Scientist: A lone methionine sits among several arginines at this site on a MarR family transcriptional regulator from Nocardiaceae.

The target sequence is: MSDDSAIAVGDVSVTAALLRAARVAAQATDDAFAADKLTVDHYLVLDTLAARPGATMAELRVDTRIPAPTLTRVVDRLVSIAAVYREVDPDDRRKVRVHPSPRGRQLHARLSLTVRDVEEQWLGELPAPESADLVRALAGLVRVGP

The starting minibinder, 77 residues long, is: MSKEELERFYQTLRDYFWLWLEDKGVTKISDEIKEEFKKEFFEEFKEYRSEDYYKLFEELFEEFKEDFEEYMEEEKR

Modelled complex:
Amino acid sequence: MSDDSAIAVGDVSVTAALLRAARVAAQATDDAFAADKLTVDHYLVLDTLAARPGATMAELRVDTRIPAPTLTRVVDRLVSIAAVYREVDPDDRRKVRVHPSPRGRQLHARLSLTVRDVEEQWLGELPAPESADLVRALAGLVRVGP
Amino acid sequence: MSKEELERFYQTLRDYFWLWLEDKGVTKISDEIKEEFKKEFFEEFKEYRSEDYYKLFEELFEEFKEDFEEYMEEEKR
């Protein structure tokens, strides 16, 4: 007999917990972006480009972890709505760099507010120190290079 | 097809080509690799399943293959 209200962290697989949380977050975010006809993946690309404008497609693939066919479609969509534009690297024609446009920066800012609202809803009332610790832990896991 | 449609197809195919080759660890493009790529491309991008795009794929793939081969020769140096 187990107490559902007191499940210990050591009893839960980290992998399973991350996958379930990611599916909840992605679905909630996709639902909030439906009117824009965008998904969490579009946001991830815009968010990455806000930090690193002019990233190559390969750098975007690594940074976002979005599978190649999906990433290709995401970038195509963002170009079609003039949120980003492509530049072929003059030193290496295989390197296509992706830049946020002014419209793309405005879209990213608006979507970021939406993401914050979504996160407040499903994260519940975690105190700010716990939320900051969670973000730091997750960022550490993403940067792990064995 | 329109100029805009051609440009969109070109960009989509080029982006997917390089990402796919890198993901698969391809170092040489055989006929078998080409057929595998072609199959996966048209499975993922069903909107391009038409005779015009099949012909364009053949032309553009040869251009991209040449770029890849130049890249691999440069890496040997």
């Amino acid at each position: 007999m187990s107490d559902d209200s007191a499940i210990a962290v050591g009893d839960v697989s980290v992998t399973a917990a991350l996958l379930r949380a990611a599916r909840v977050a992605a679905q909630a975010t996709d639902d909030a972006f439906a009117a824009d006809k965008l998904t969490v993946d579009h946001y991830l690309v815009l968010d990455t480009l806000a930090a690193r404008p002019g990233a190559t497609m390969a750098e975007l693939r690594v940074d976002t972890r979005i599978p190649a066919p999906t990433l290709t479609r995401v970038v195509d969509r963002l170009v079609s709505i003039a949120a980003v534009y492509r530049e072929v690297d003059p030193d290496d024609r295989r390197k296509v760099r992706v830049h946020p446009s002014p419209r793309g920066r405005q879209l990213h800012a608006r979507l970021s507010l939406t993401v914050r609202d979504v996160e407040e809803q499903w994260l519940g009332e975690l105190p700010a120190p716990e939320s900051a610790d969670l973000v730091r832990a997750l960022a550490g896991l993403v940067r792990v290079g064995p | 097809m329109s100029k805009e449609e051609l440009e969109r197809f070109y960009q989509t195919l080029r982006d997917y080509f390089w990402l796919w080759l890198e993901d698969k660890g391809v170092t040489k493009i055989s006929d078998e690799i080409k057929e595998e790529f072609k199959k996966e491309f048209f499975e993922e991008f069903k909107e391009y399943r038409s005779e015009d795009y099949y012909k364009l794929f053949e032309e553009l793939f040869e251009e991209f293959k040449e770029d890849f081969e130049e890249y691999m020769e440069e890496e040997k140096r």

How do they meet?

Colleague: The structures, and every verdict on whether an edit strengthens, weakens or preserves binding, are computed rather than measured. The binder's first helix lies across that methionine, M57, and the target's A68, P69 and T72, with salt bridges to R61 and R86. Its second helix and the following loop meet target P69 and R73, while its third helix reaches target R93 and R94. Each trial edits the best design so far, which we call the template.

Scientist: What does D15→N do in the binder's first helix?

Colleague: It is expected to reduce affinity. D15 rests against target M57 and forms a salt bridge with R86, though it also lies near the acidic D76. Asparagine keeps roughly the same shape without the charge. The edited binder cannot be placed reliably, so blaming the lost bridge is an inference.

Scientist: And D15→A?

Colleague: This is also predicted to bind more weakly, again with an uncertain pose. Alanine removes the carboxylate altogether. Together, the two neutral replacements suggest that attraction to target R86 outweighs any repulsion from D76.

Hold on to one distinction here: asparagine can still form hydrogen bonds, whereas alanine's side chain cannot, yet neither replaces D15 in the template.

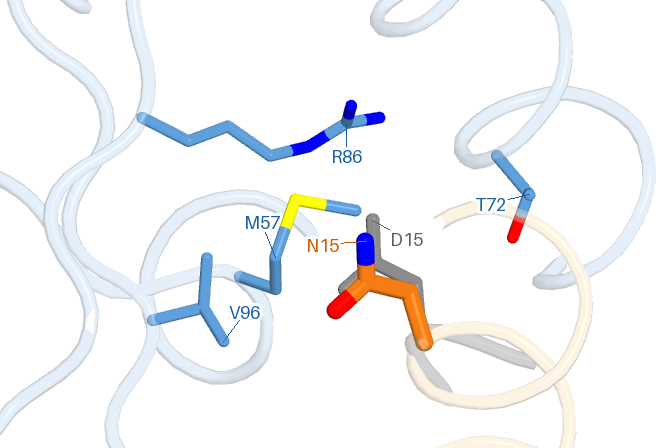
Binder edit D15→N, with the old side chain gray, the new one orange, and target M57, T72, R86 and V96 blue. Here and below, any dashes link polar atoms that lie close in one sampled model; the description keeps to bonds found in a majority of the models.



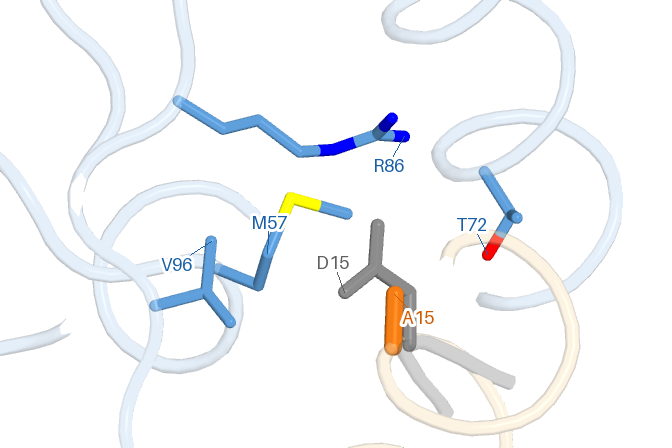
Binder edit D15→A beside target M57, T72, R86 and V96.

Scientist: Further along that helix, how does D23→H fare?

Colleague: It is expected to hurt badly. D23 pairs with target R61, and a mostly neutral histidine would probably lose that attraction. There is no dependable structure to show where it settles.

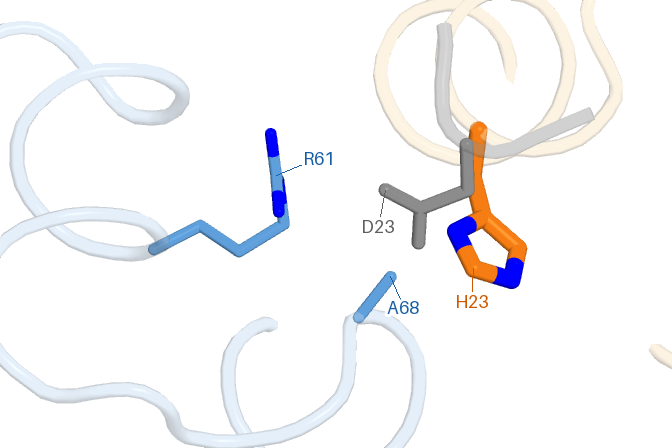
Binder edit D23→H beside target R61 and A68.

Scientist: What about D67→E in the third helix?

Colleague: The prediction is weaker binding. D67 both lies against target R93 and forms a salt bridge with it. The longer glutamate keeps the bridge but loses the packing, and binder E70 loses its own bridge to R93. Binder R14 gains a hydrogen bond to the R93 backbone, apparently too little to compensate.

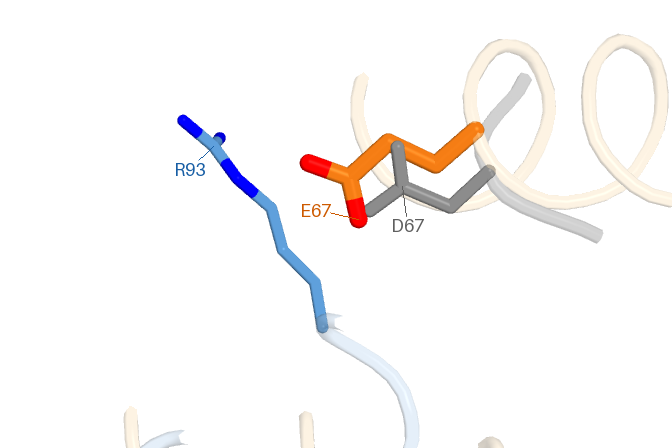
Binder edit D67→E beside target R93.

Scientist: Back in the first helix, what happens with Y16→Q?

Colleague: Affinity is expected to fall sharply. The tyrosine covers target A68 and P69, small nonpolar residues well suited to a flat ring. A smaller, polar glutamine probably cannot replace that surface, although its own contacts remain unresolved.

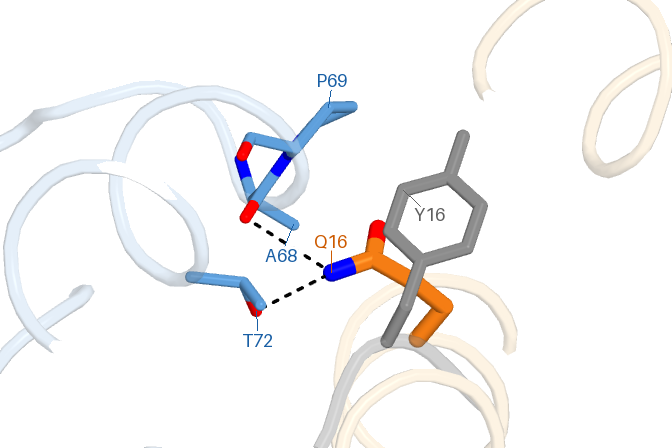
Binder edit Y16→Q beside target A68, P69 and T72.

Scientist: And L19→F, one turn along?

Colleague: That design is predicted to bind much more weakly. L19 nestles among target M57, R61 and A68. Phenylalanine is hydrophobic too, but its rigid ring may be the wrong shape for the space. No trustworthy pose is available to confirm this.

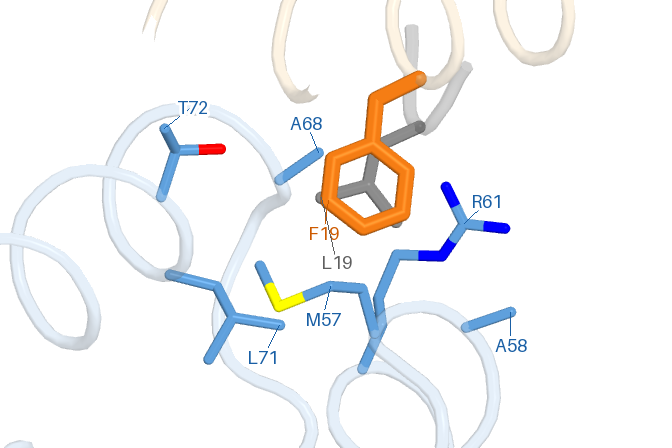
Binder edit L19→F among target M57, A58, R61, A68, L71 and T72.

Scientist: What does D23→W give?

Colleague: It is expected to reduce affinity, though less severely than histidine. Neither ring supplies a negative charge for target R61, which plausibly explains both losses. With neither variant placed reliably, the gap between them is unexplained.

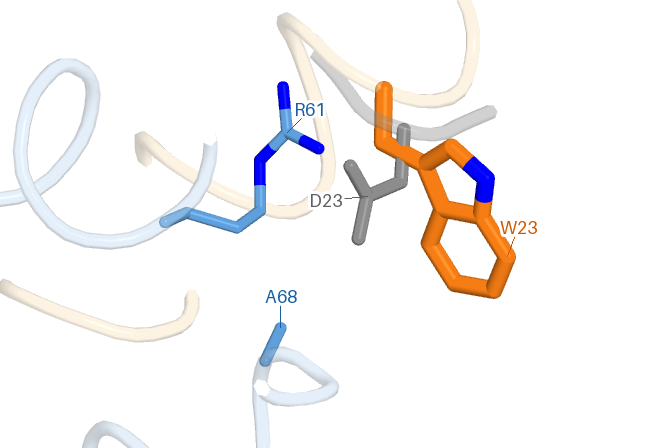
Binder edit D23→W beside target R61 and A68.

Scientist: How about L19→M?

Colleague: This edit is expected to hurt, though less than phenylalanine, and its geometry is also uncertain. A flexible methionine might adapt better than a ring, while still matching the space among target M57, R61 and A68 less well than branched leucine. The starting design remains the template.

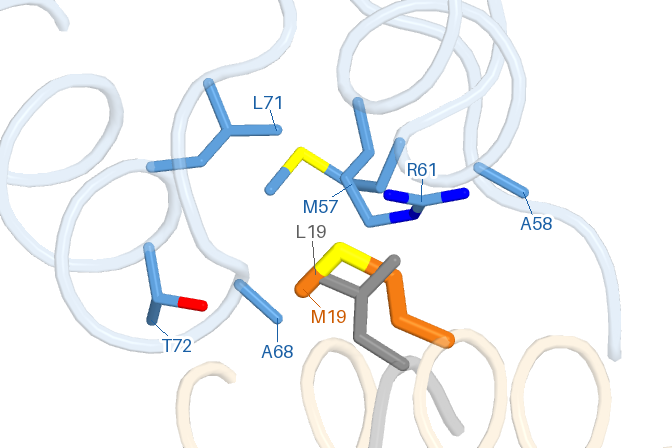
Binder edit L19→M among target M57, A58, R61, A68, L71 and T72.

Scientist: What comes of T12→I, also in the first helix?

Colleague: It is predicted to bind far more tightly, and becomes the template. T12 touches target T72 and hydrogen bonds to D76. Isoleucine gives up that bond and packs against both residues. Meanwhile, binder R8 gains a salt bridge to D76, and binder D15 no longer sits close to that like charge. The benefit may combine better nonpolar packing with a better arrangement of charges.

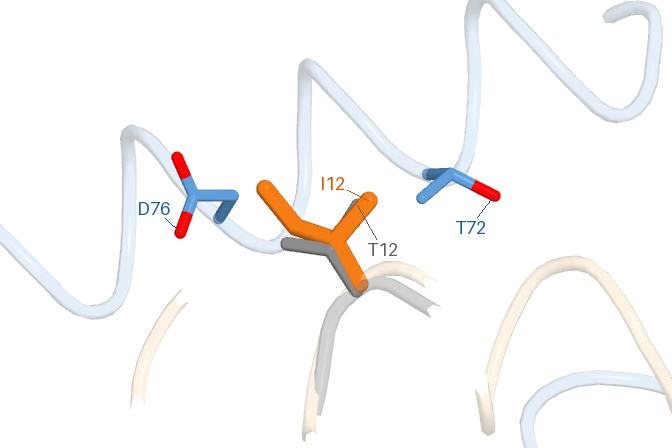
Binder edit T12→I beside target T72 and D76.

Scientist: With I12 in place, what does Y16→R do?

Colleague: A large loss of affinity is expected. Arginine still reaches target P69 but drops the tyrosine's contact with A68. As with glutamine, a flexible polar side chain seems a poor substitute for a ring over this nonpolar patch.

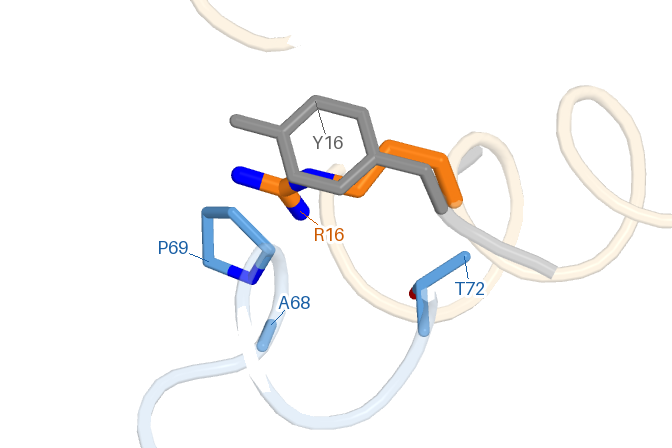
Binder edit Y16→R beside target A68, P69 and T72.

Scientist: And Y71→K in the third helix?

Colleague: That is expected to enhance affinity, so K71 joins I12 in the template. The tyrosine leans on target R94. Lysine keeps that contact and adds a salt bridge to target D92, which apparently outweighs bringing a positive charge near R94.

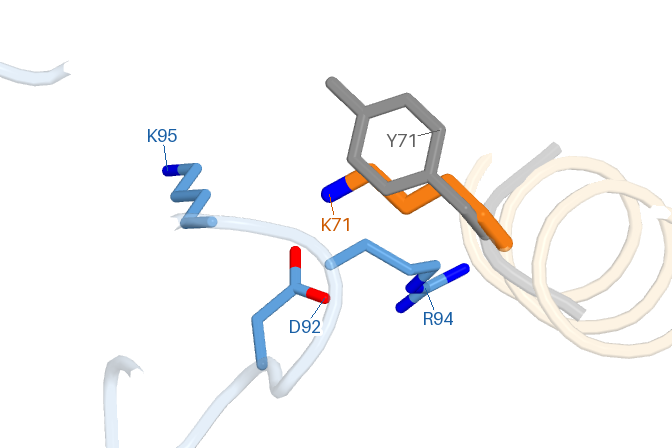
Binder edit Y71→K beside target D92, R94 and K95.

Scientist: How does R14→L in the first helix turn out?

Colleague: Weaker binding is predicted. R14 lies against target V96, close to the similarly charged R86. Leucine removes that repulsion but makes no lasting contact with the target, so the reach of arginine may be worth its electrostatic cost.

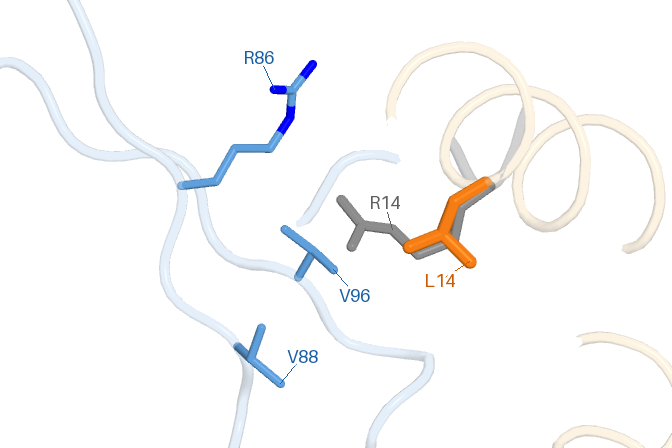
Binder edit R14→L beside target R86, V88 and V96.

Scientist: What about K39→R in the second helix?

Colleague: Predicted affinity is essentially unchanged. Both side chains are positive, and neither engages the target consistently. The template keeps K39.

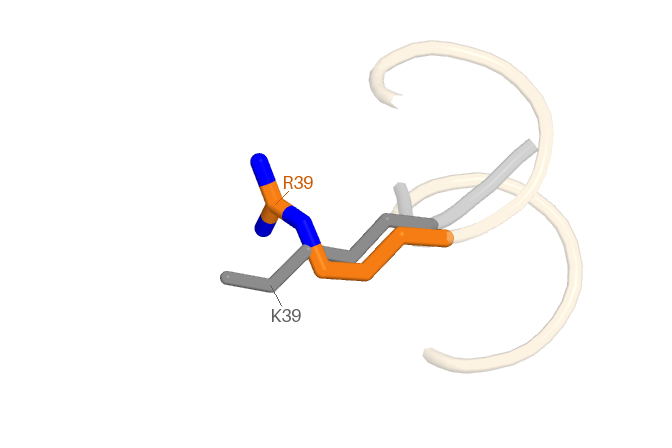
Binder edit K39→R, with no target residue near enough to be drawn.

Scientist: What does Q11→W do in the first helix?

Colleague: It is expected to help, and is carried forward. Glutamine contacts only target R86, whereas tryptophan spreads across R86, V88 and V96 on the target's strands. Binder R14 also gains a hydrogen bond to the backbone of target R94 and is no longer close to R86. Binder W18 and K71 lose their packing against R94, but covering the valines with a broad ring plausibly helps repay that.

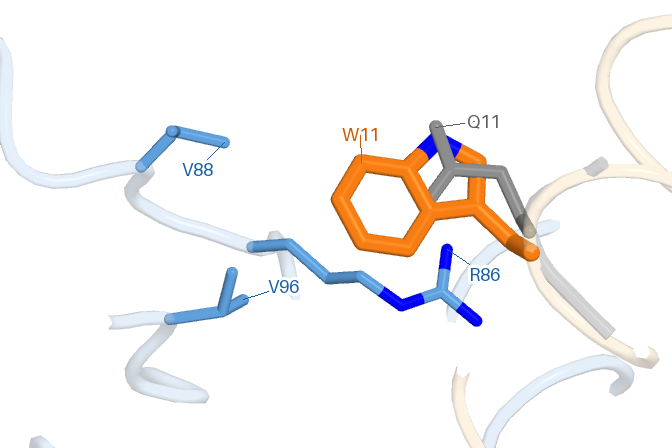
Binder edit Q11→W beside target R86, V88 and V96.

Scientist: And K46→P, in the loop after the second helix?

Colleague: Binding is predicted to stay about the same. Lysine has no stable target contact, and proline only grazes target R73. The loop seems to tolerate the more rigid residue without profiting, so K46 stays.

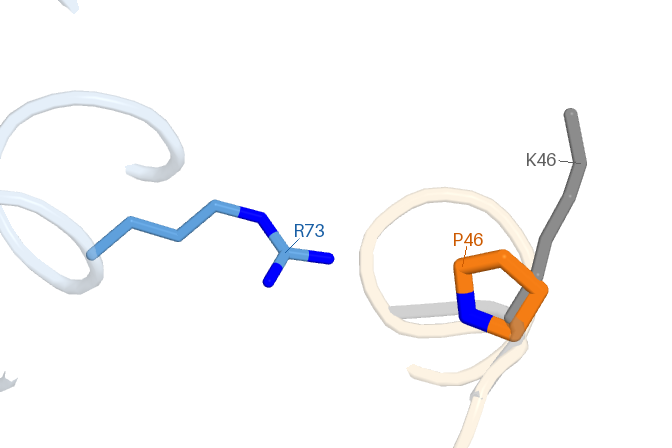
Binder edit K46→P beside target R73.

Scientist: How does E70→Q in the third helix fare?

Colleague: It is expected to make little difference. Although E70 pairs with target R93 in the starting design, in this template it merely brushes R94, as does glutamine. Its charge seems to contribute little here, and the template is unchanged.

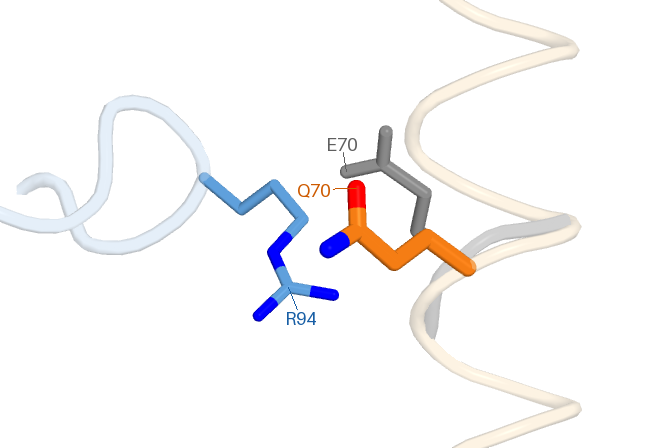
Binder edit E70→Q beside target R94.

Scientist: Which design comes out best overall?

Colleague: The one carrying Q11→W/T12→I/Y71→K. It is predicted to bind far more tightly than the start, with a confidently modelled interface.

Its sequence is: MSKEELERFYWILRDYFWLWLEDKGVTKISDEIKEEFKKEFFEEFKEYRSEDYYKLFEELFEEFKEDFEEKMEEEKR

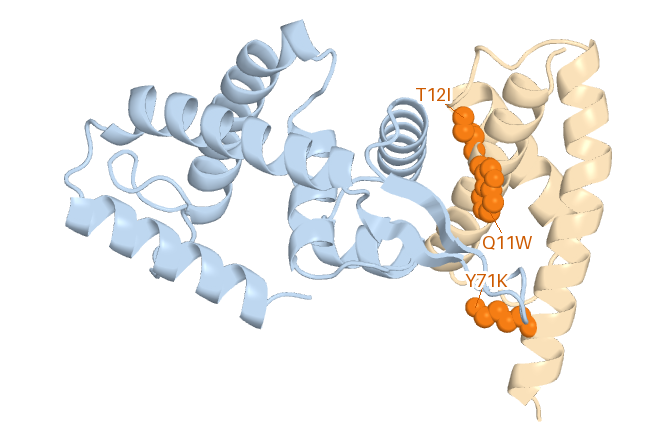
The whole final complex, with the target pale blue, the binder pale orange and the side chains of Q11→W/T12→I/Y71→K as orange spheres.

Scientist: So what does this target want from a binder?

Colleague: The predictions favor a closely fitted, largely nonpolar face on the first helix. That means a broad aromatic at position 11 over target R86, V88 and V96, isoleucine at 12 against T72 and D76, tyrosine at 16 over A68 and P69, and leucine at 19 beside M57.

Around that face, they favor complementary charges. Binder D15 and D23 pair with target R86 and R61, and binder D67 with R93. In the final model, binder E47, E74 and R8 also pair with target R73, R94 and D76, and binder E44 and F45 rest on P69, though no trial tests those positions. Binder R14 offers useful reach. Lysine is preferred to tyrosine at 71, although its bridge to target D92 is not among the final contacts.

The predictions argue against removing the acids at binder positions 15 and 23, lengthening the one at 67, swapping the ring at 16 for a flexible polar chain, reshaping L19, or shortening R14 to leucine. Edits at 39, 46 and 70, where contact is slight or absent, are expected to change little.